The binder covers a patch of a DUF3846 domain-containing protein from Coprococcus, made of short helical stretches and the loops between them. Leucine, isoleucine, proline and tryptophan side chains lie here alongside charged residues and exposed backbone groups. The binder is a helical miniprotein of 90 residues. Every structure and every effect on binding described here is a computed estimate, and none has been measured.

Target sequence: MKTVKVTPDDLVSVIDVNFDSQYALKKAVGGQLKTVRTRTLYNMFKMPVVMLTDKDGLLKNKEINRLGSYFFDVDRHGWPIVGDIVFAVDTGEEIEAPEDAEGLRTLLKLQFPYLEENE

Starting binder sequence: SVEEELDEKIREALVAVNAANAWLELLIGDPTEPYLKGFLKGEKRAAKKLKELIKFIKEKEVDTEKAKKAEKDLKKMLKKIREEYKAFKQ

Predicted complex (target, then binder):
Amino acid sequence: MKTVKVTPDDLVSVIDVNFDSQYALKKAVGGQLKTVRTRTLYNMFKMPVVMLTDKDGLLKNKEINRLGSYFFDVDRHGWPIVGDIVFAVDTGEEIEAPEDAEGLRTLLKLQFPYLEENE
Amino acid sequence: SVEEELDEKIREALVAVNAANAWLELLIGDPTEPYLKGFLKGEKRAAKKLKELIKFIKEKEVDTEKAKKAEKDLKKMLKKIREEYKAFKQ
């Protein structure tokens, strides 16, 4: 199963993650899982796209994620997103990999030209 | 317990201070109005949480090394954030 990761260094990549394994998901974000849902994500993708992040990232003083913090409505909540972010789809019952991780990466790079890619 | 409440107050203040610092780093690198609003709101929240920790320590008469260190370190961190913001504005 493939999805997209974006780091605080503005690096976007397609990664292989077993979405049926909590251990694999936790390893991908570098900590305990927190699912972040925002109106901006839904509006951009017209799908229930969510960000997976480290639940304790702020406590650990992780570096701010520019892309993640853009998607999180900062004026409404005031909390930055920090550390790595991993994109997923929330079906209501479970969190799944996106159907087209490569397409998602391409869309993100088009919308956010500051993102850099390591293929 | 008082120790559990102290730990929670320290955690809340540390999270808020770290969030303010994260906003400041983003603002300095990309000075846009949304990031400035994020920082100003985050700095106010950090000040509030630190004040709540200090009040809790005083009201519960907490006299542990953990409480003393936490208060000192968090005050220093918030002071540094404010100084960096002031320098950035100039």
């Amino acid at each position: 199963m493939k999805t997209v990761k974006v780091t605080p260094d503005d690096l976007v990549s397609v990664i292989d993650v077993n979405f049926d394994s909590q251990y694999a998901l936790k390893k991908a974000v570098g900590g305990q899982l927190k699912t972040v849902r925002t109106r901006t994500l839904y509006n951009m993708f017209k799908m229930p796209v969510v960000m997976l992040t480290d639940k304790d990232g702020l406590l650990k003083n992780k570096e701010i994620n520019r892309l993640g913090s853009y998607f999180f409505d900062v004026d409404r909540h005031g909390w930055p997103i920090v550390g790595d972010i991993v994109f997923a789809v929330d079906t209501g019952e479970e969190i799944e990999a996106p159907e087209d991780a490569e397409g998602l990466r391409t869309l993100l790079k088009l919308q956010f030209p500051y993102l850099e890619e390591n293929e | 317990s008082v120790e559990e409440e102290l730990d929670e107050k320290i955690r809340e203040a540390l999270v808020a201070v770290n969030a303010a610092n994260a906003w400041l780093e983003l603002l300095i690198g990309d000075p846009t109005e949304p990031y400035l609003k994020g920082f100003l709101k985050g700095e106010k929240r950090a000040a509030k949480k630190l004040k709540e920790l200090i009040k809790f320590i005083k009201e519960k008469e907490v006299d542990t090394e953990k409480a003393k260190k936490a208060e000192k370190d968090l005050k220093k961190m918030l002071k540094k954030i404010r100084e960096e913001y002031k320098a950035f504005k100039q």

In the starting model, the binder's first helix lays R11, L14, V15 and A19 along the target's L58, L59 and W79, while N18 hydrogen-bonds to the backbone of L58. Further along, the binder's A22, W23 and L26 gather around the target's I64 and P80. From the second helix, K41 and R45 reach the target's backbone. Each round alters the running best, initially this design, and all substitutions are in the binder.

Incorporating K37E and R45W in round 1 is predicted to reduce affinity sharply. The model can no longer place the binder with confidence. R45 had hydrogen-bonded to the backbone of the target's H77 and G78 and rested on W79, a reach that tryptophan is unlikely to reproduce. K37E also puts an acid near the target's D75, so either substitution could be responsible.

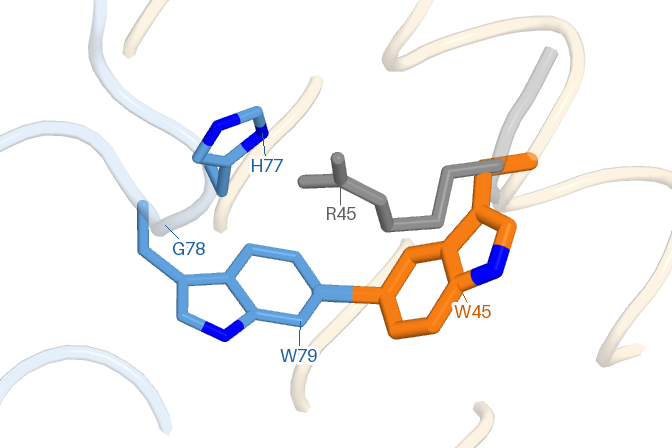
R45W beside the target's H77, G78 and W79, with the old side chain in gray, the new one in orange and target residues in blue. The close-ups each come from a single predicted structure, whose polar contacts are dashed; the text follows the consensus of the predictions, so the two can differ.

Benchmarked against the running best, the A22G and Y35R variant of round 2 ranks far lower for predicted binding. No reliable pose emerges. The methyl group of A22 sits against the target's I64 and P80, and glycine both removes it and tends to loosen a helix. Y35 only grazes the target's R66, but an arginine there might repel it.

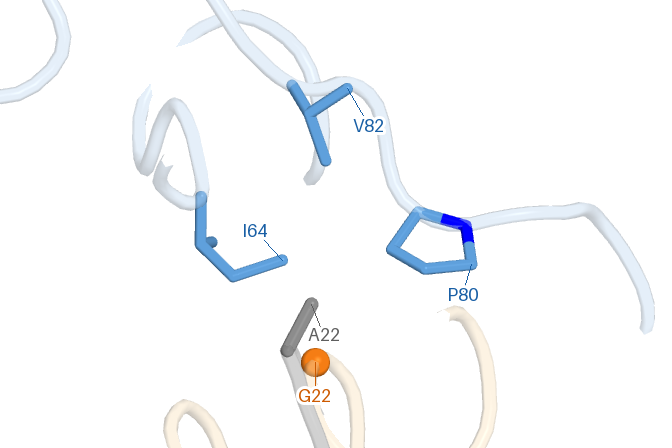
A22G with the target's I64, P80 and V82.

In round 3, the modelled affinity of the W23V and L26W variant probably sinks below the running best. W23 spans the target's I64, S69, V74, G78, W79 and P80 and hydrogen-bonds to the G78 backbone, whereas valine reaches only P80. W26 keeps the leucine's contacts with the target's I64 and R66, but A22 loses I64. New contacts from the second helix to the target's V74, D75 and R76 apparently do not compensate.

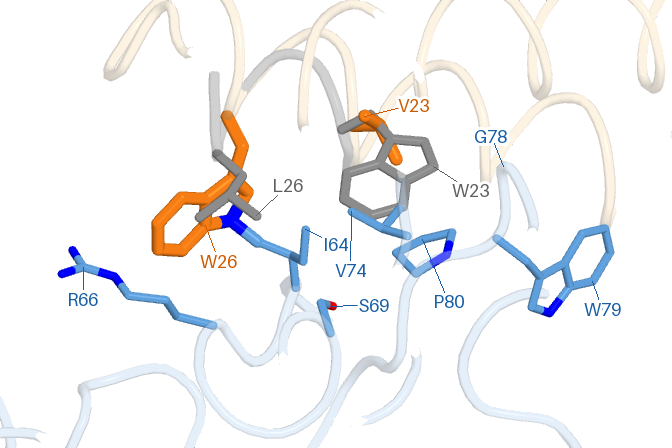
W23V and L26W with the target's I64, R66, S69, V74 and G78 to P80.

The binder with R11W, A22L and K41Y, in round 4, is a much weaker predicted hit than the running best. Its placement becomes uncertain. Leucine may be too large for the space A22 occupies by the target's I64 and P80, although R11's packing on the target's L59 and K41's bond to the D75 backbone are put at risk too.

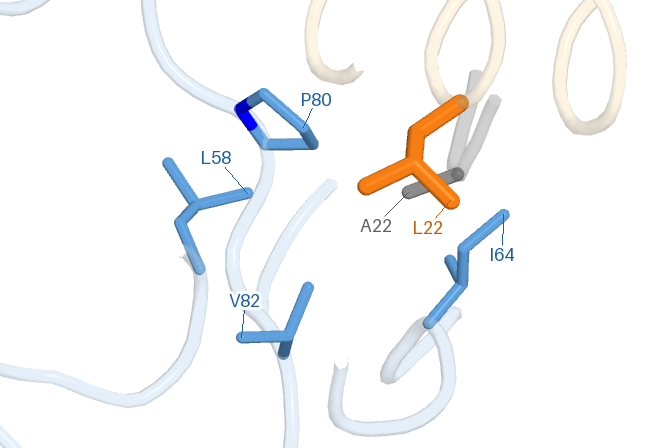
A22L with the target's L58, I64, P80 and V82.

With A19S, A22L and L26N in round 5, the binder is expected to bind far less tightly. Again the model finds no convincing arrangement. Besides enlarging position 22, this set makes two nonpolar contacts polar: A19 against the target's L58, W79 and P80, and L26 against I64 and R66. Burying polar groups without partners is usually costly.

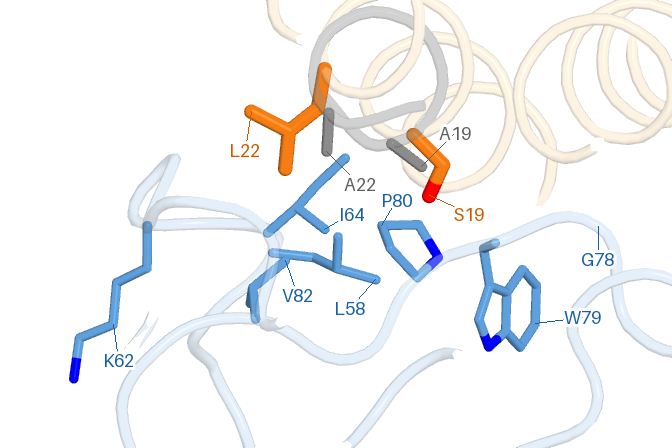
A19S and A22L amid target residues including L58, I64, W79 and P80.

With A19P and D30E installed in round 6, the design is predicted to be a markedly inferior binder. It lacks a dependable pose. D30E is a conservative change in a loop that hardly meets the target's R66, so the likelier cause is proline disrupting the helix where it crosses the target's L58, W79 and P80.

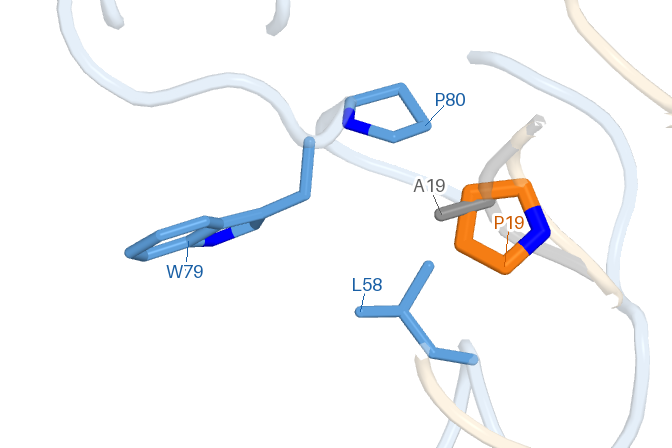
A19P with the target's L58, W79 and P80.

Incorporating R11T and D30Y in round 7 should leave predicted affinity about the same. Threonine still packs on the target's L59, while Y30 now lies against the target's R66 and hydrogen-bonds to it. The added contact brings no net benefit, and neither substitution is kept.

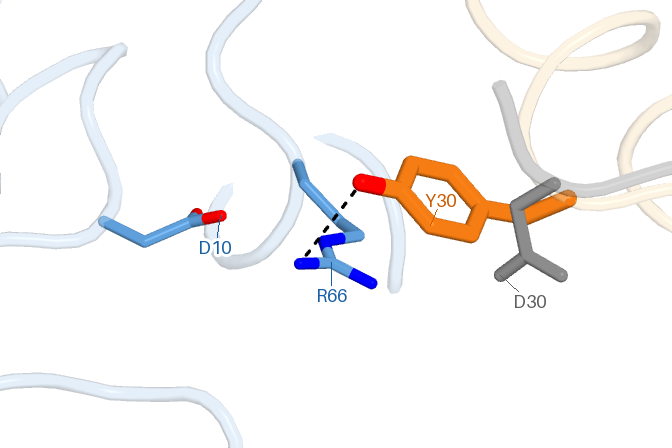
D30Y with the target's D10 and R66.

Set against the running best, the A16E and A22W variant of round 8 ranks far lower for computed binding. The model cannot settle on a complex. A16 only brushes the target's W79, whereas A22 faces I64 and P80 directly, where an indole ring would plausibly hold the helix away from the surface.

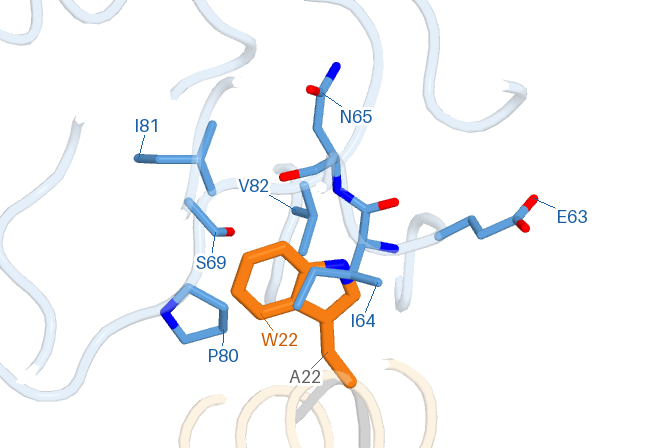
A22W, with the variant laid onto the earlier design's pose, near target residues including I64, P80 and V82.

In round 9, the predicted affinity of the V15F, A22T and R45V variant probably falls well below the running best. No trustworthy pose remains. Phenylalanine may crowd V15's seat on the target's L58, L59 and W79, threonine adds a branch at position 22, and valine has no side-chain donor to replace R45's hydrogen bonds.

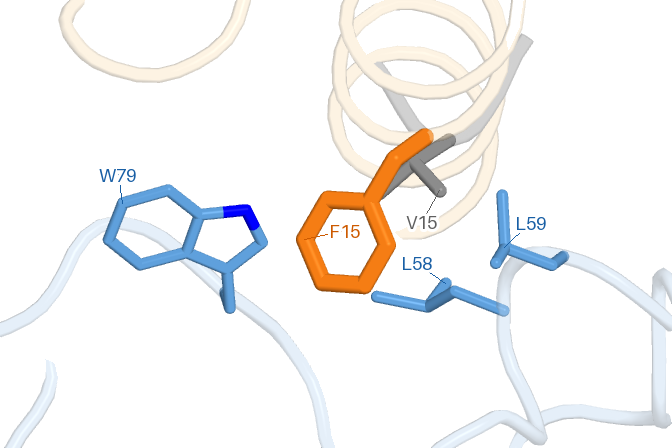
V15F with the target's L58, L59 and W79.

The binder with A16Y, W23S and K37R, in round 10, is a much stronger predicted hit than the running best. Y16 packs on the target's W79, which alanine scarcely reached, and R37 turns a glancing approach to the target's D75 into a salt bridge. Serine gives up nearly all of W23's contacts, yet L26 now reaches the target's S69 and V74, and P34 meets D75. A19, A22 and L26 let go of the target's P80, I64 and R66, respectively. Removing the bulky ring may let the helices settle differently, though the contributions cannot be separated. All three substitutions pass into the new running best.

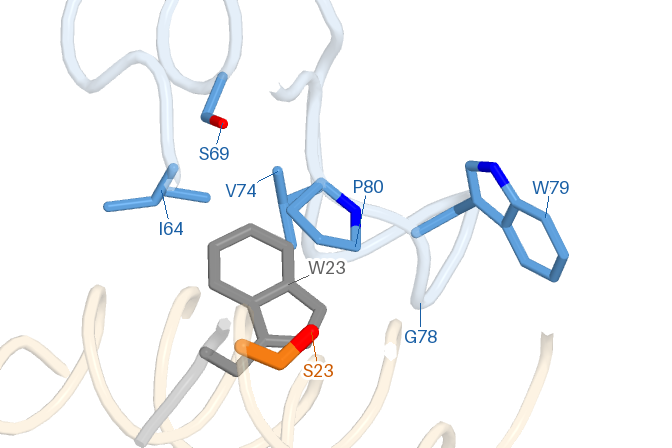
W23S with the target's I64, S69, V74 and G78 to P80.

With P34E and E83K in round 11, the binder is expected to bind about as tightly. E34 still packs on the target's D75 but brings a like charge close to D73, and position 83 makes no lasting contact. N18 gains a bond to the target's L59 backbone while V15 loses W79. The running best is unchanged.

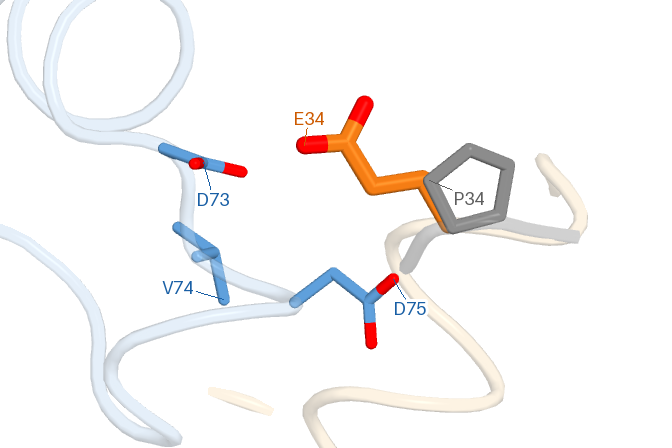
P34E with the target's D73, V74 and D75.

With V15Y, L26R and R45Y installed in round 12, the design is modelled as a far inferior binder. Its position on the target is unresolved. Arginine brings a charge to L26's largely nonpolar site on the target's I64, S69 and V74, while tyrosines replace the compact V15 and R45, the donor to the target's H77 backbone.

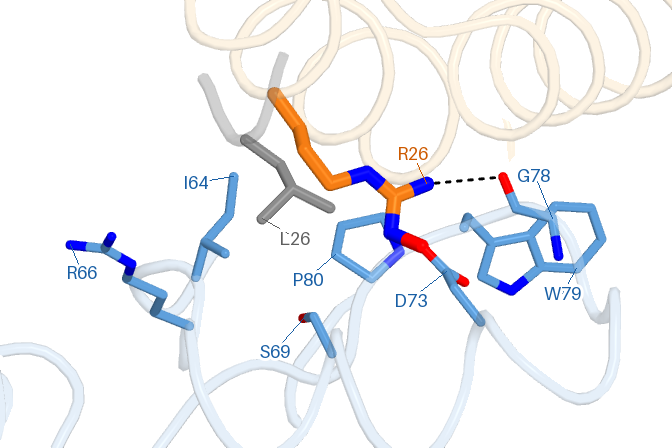
L26R amid target residues including I64, R66, S69 and D73.

Incorporating E25W and L26I in round 13 is predicted to cut affinity steeply. The model again offers no confident placement. Isoleucine branches nearer the backbone than leucine and may fit the target's I64, S69 and V74 poorly, but the large ring replacing E25, at the edge of I64, could equally interfere.

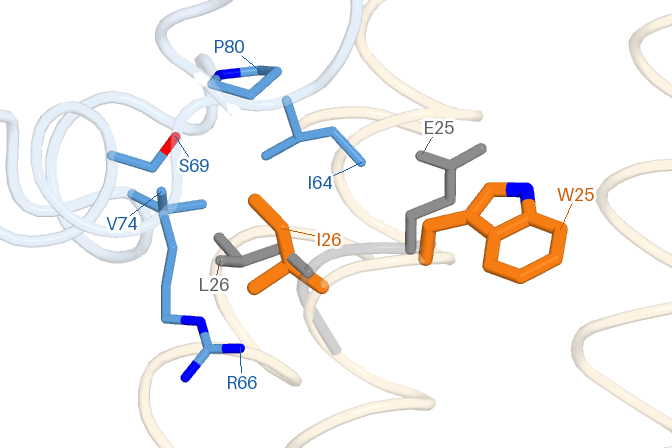
L26I and E25W with the target's I64, R66, S69, V74 and P80.

Compared with the running best, the M77K and E84K variant of round 14 ranks far higher for predicted binding. Both positions lie in the binder's third helix, and neither touches the target steadily before or after. Elsewhere, A19, A22 and L26 recover the target's P80, I64 and R66, while K41 loses a bond to the R76 backbone. The effect seems indirect, perhaps through helix packing or added positive charge, and the contacts do not establish its cause. Both lysines are carried forward.

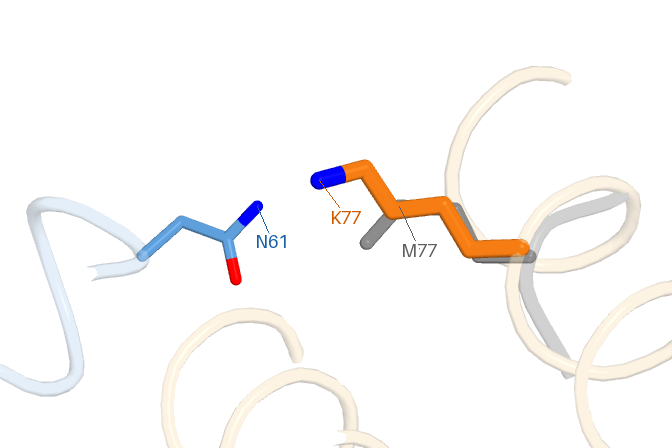
M77K with the target's N61.

In round 15, the computed affinity of the E25P, Y35F and R37K variant probably drops far below the running best. Lysine still rests on the target's D75 but loses the salt bridge, and positions 25 and 35 lose their faint contacts. L26 leaves the target's S69 and V74, possibly because the adjacent proline distorts the helix.

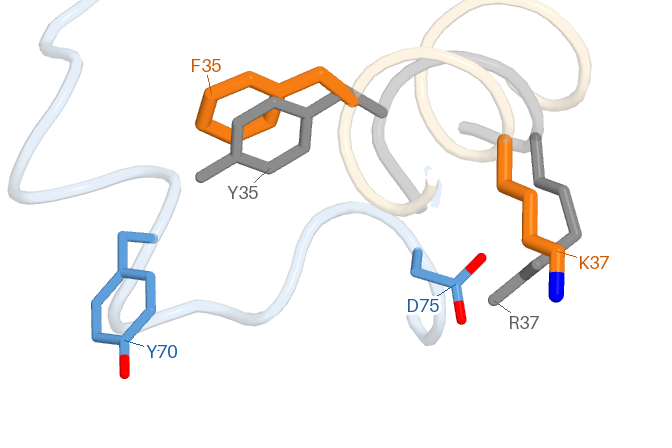
R37K and Y35F with the target's Y70 and D75.

The binder with S23D, P34F and R45F, in round 16, is a far weaker predicted hit than the running best. D23 presses a charge against the target's nonpolar P80, and F34 simply retains the contact with D75. Phenylalanine cannot make R45's bonds to the backbone of the target's H77 and G78, and A19 slips off W79.

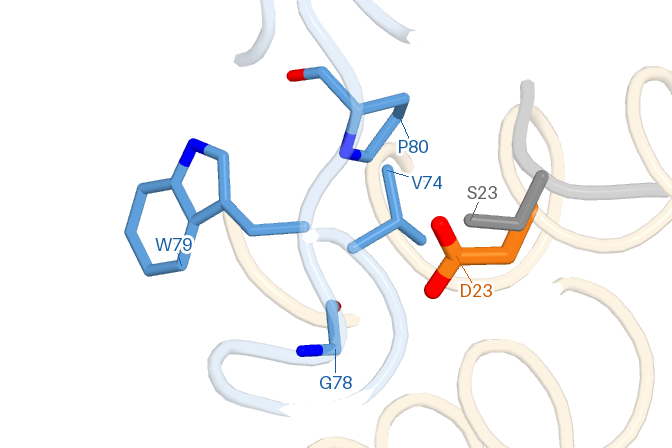
S23D with the target's V74, G78, W79 and P80.

With L14V and K41H in round 17, the binder is expected to bind less tightly. Valine keeps the contact with the target's L59, but the shorter histidine loses K41's bond to the D75 backbone. R45 also releases the target's H77 and A22 leaves I64, suggesting a wider loosening.

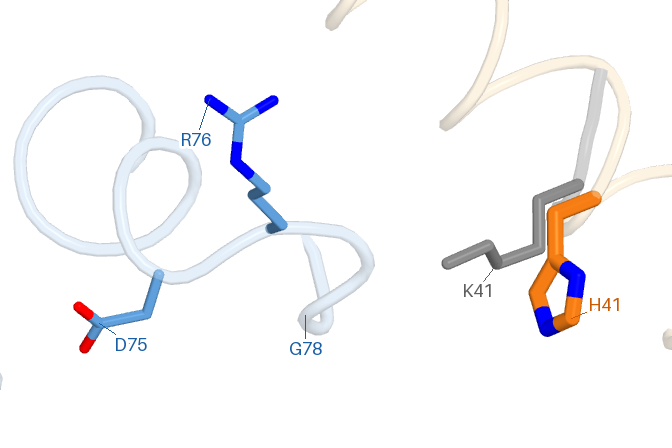
K41H with the target's D75, R76 and G78.

With R11Y, L14H and Y16P installed in round 18, the design is predicted to be a much poorer binder. Y11 still packs on the target's L59, but H14 nearly loses it, and P16 all but abandons W79 while probably straining the helix. A new contact between R45 and the target's W79 does not offset this.

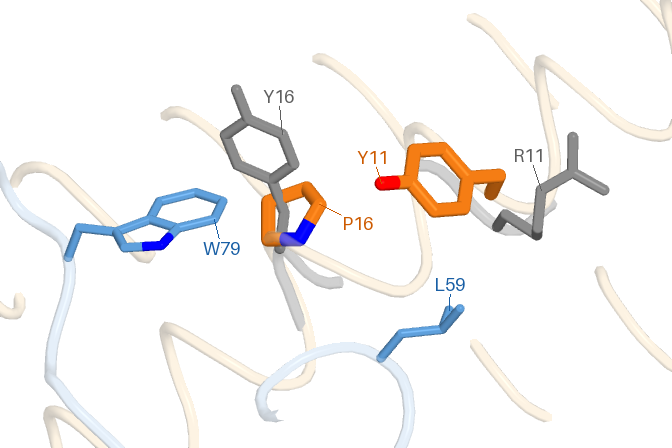
R11Y and Y16P with the target's L59 and W79.

The best design overall is that of round 14, which carries A16Y, W23S, K37R, M77K and E84K. It is predicted to bind far better than the start, with a confidently modelled interface.

Final binder sequence: SVEEELDEKIREALVYVNAANASLELLIGDPTEPYLRGFLKGEKRAAKKLKELIKFIKEKEVDTEKAKKAEKDLKKKLKKIREKYKAFKQ

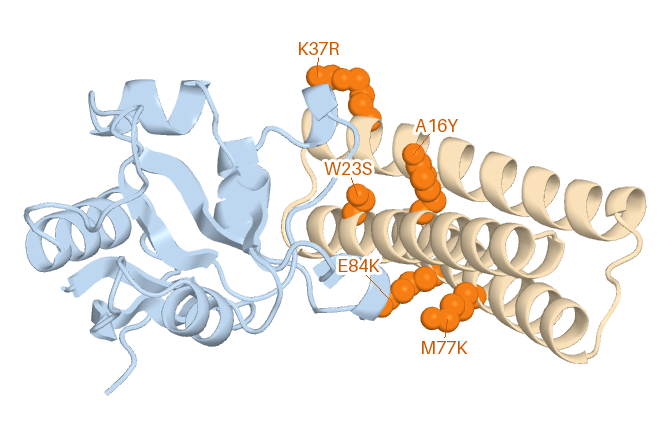
The whole final complex, with the target in pale blue, the binder in pale orange and side chains that differ from the start as orange spheres.

Because substitutions always come in groups, preferences at single positions remain inferences. The predictions favor an unbroken first helix with nonpolar L14 and V15 on the target's L58 and L59, N18 bonding to the L58 backbone, and an aromatic residue at 16 against W79. They favor alanine at binder positions 19 and 22, close to the target's P80, and leucine at 26 across I64, R66, S69 and V74. Position 23 can be small and neutral, at least alongside Y16 and R37.

On the second helix, the predictions favor long, basic side chains: R37 pairing with the target's D75, and K41 and R45 bonding to the backbone of D75, H77 and G78. Lysines at binder positions 77 and 84 are favored as a pair, while positions 11, 30 and 34 tolerate some variation. The changes to avoid, on this computed evidence, are prolines within the first helix, any departure from alanine at 22, polar or charged residues facing the nonpolar patch, and loss of the hydrogen-bond donors at 41 and 45.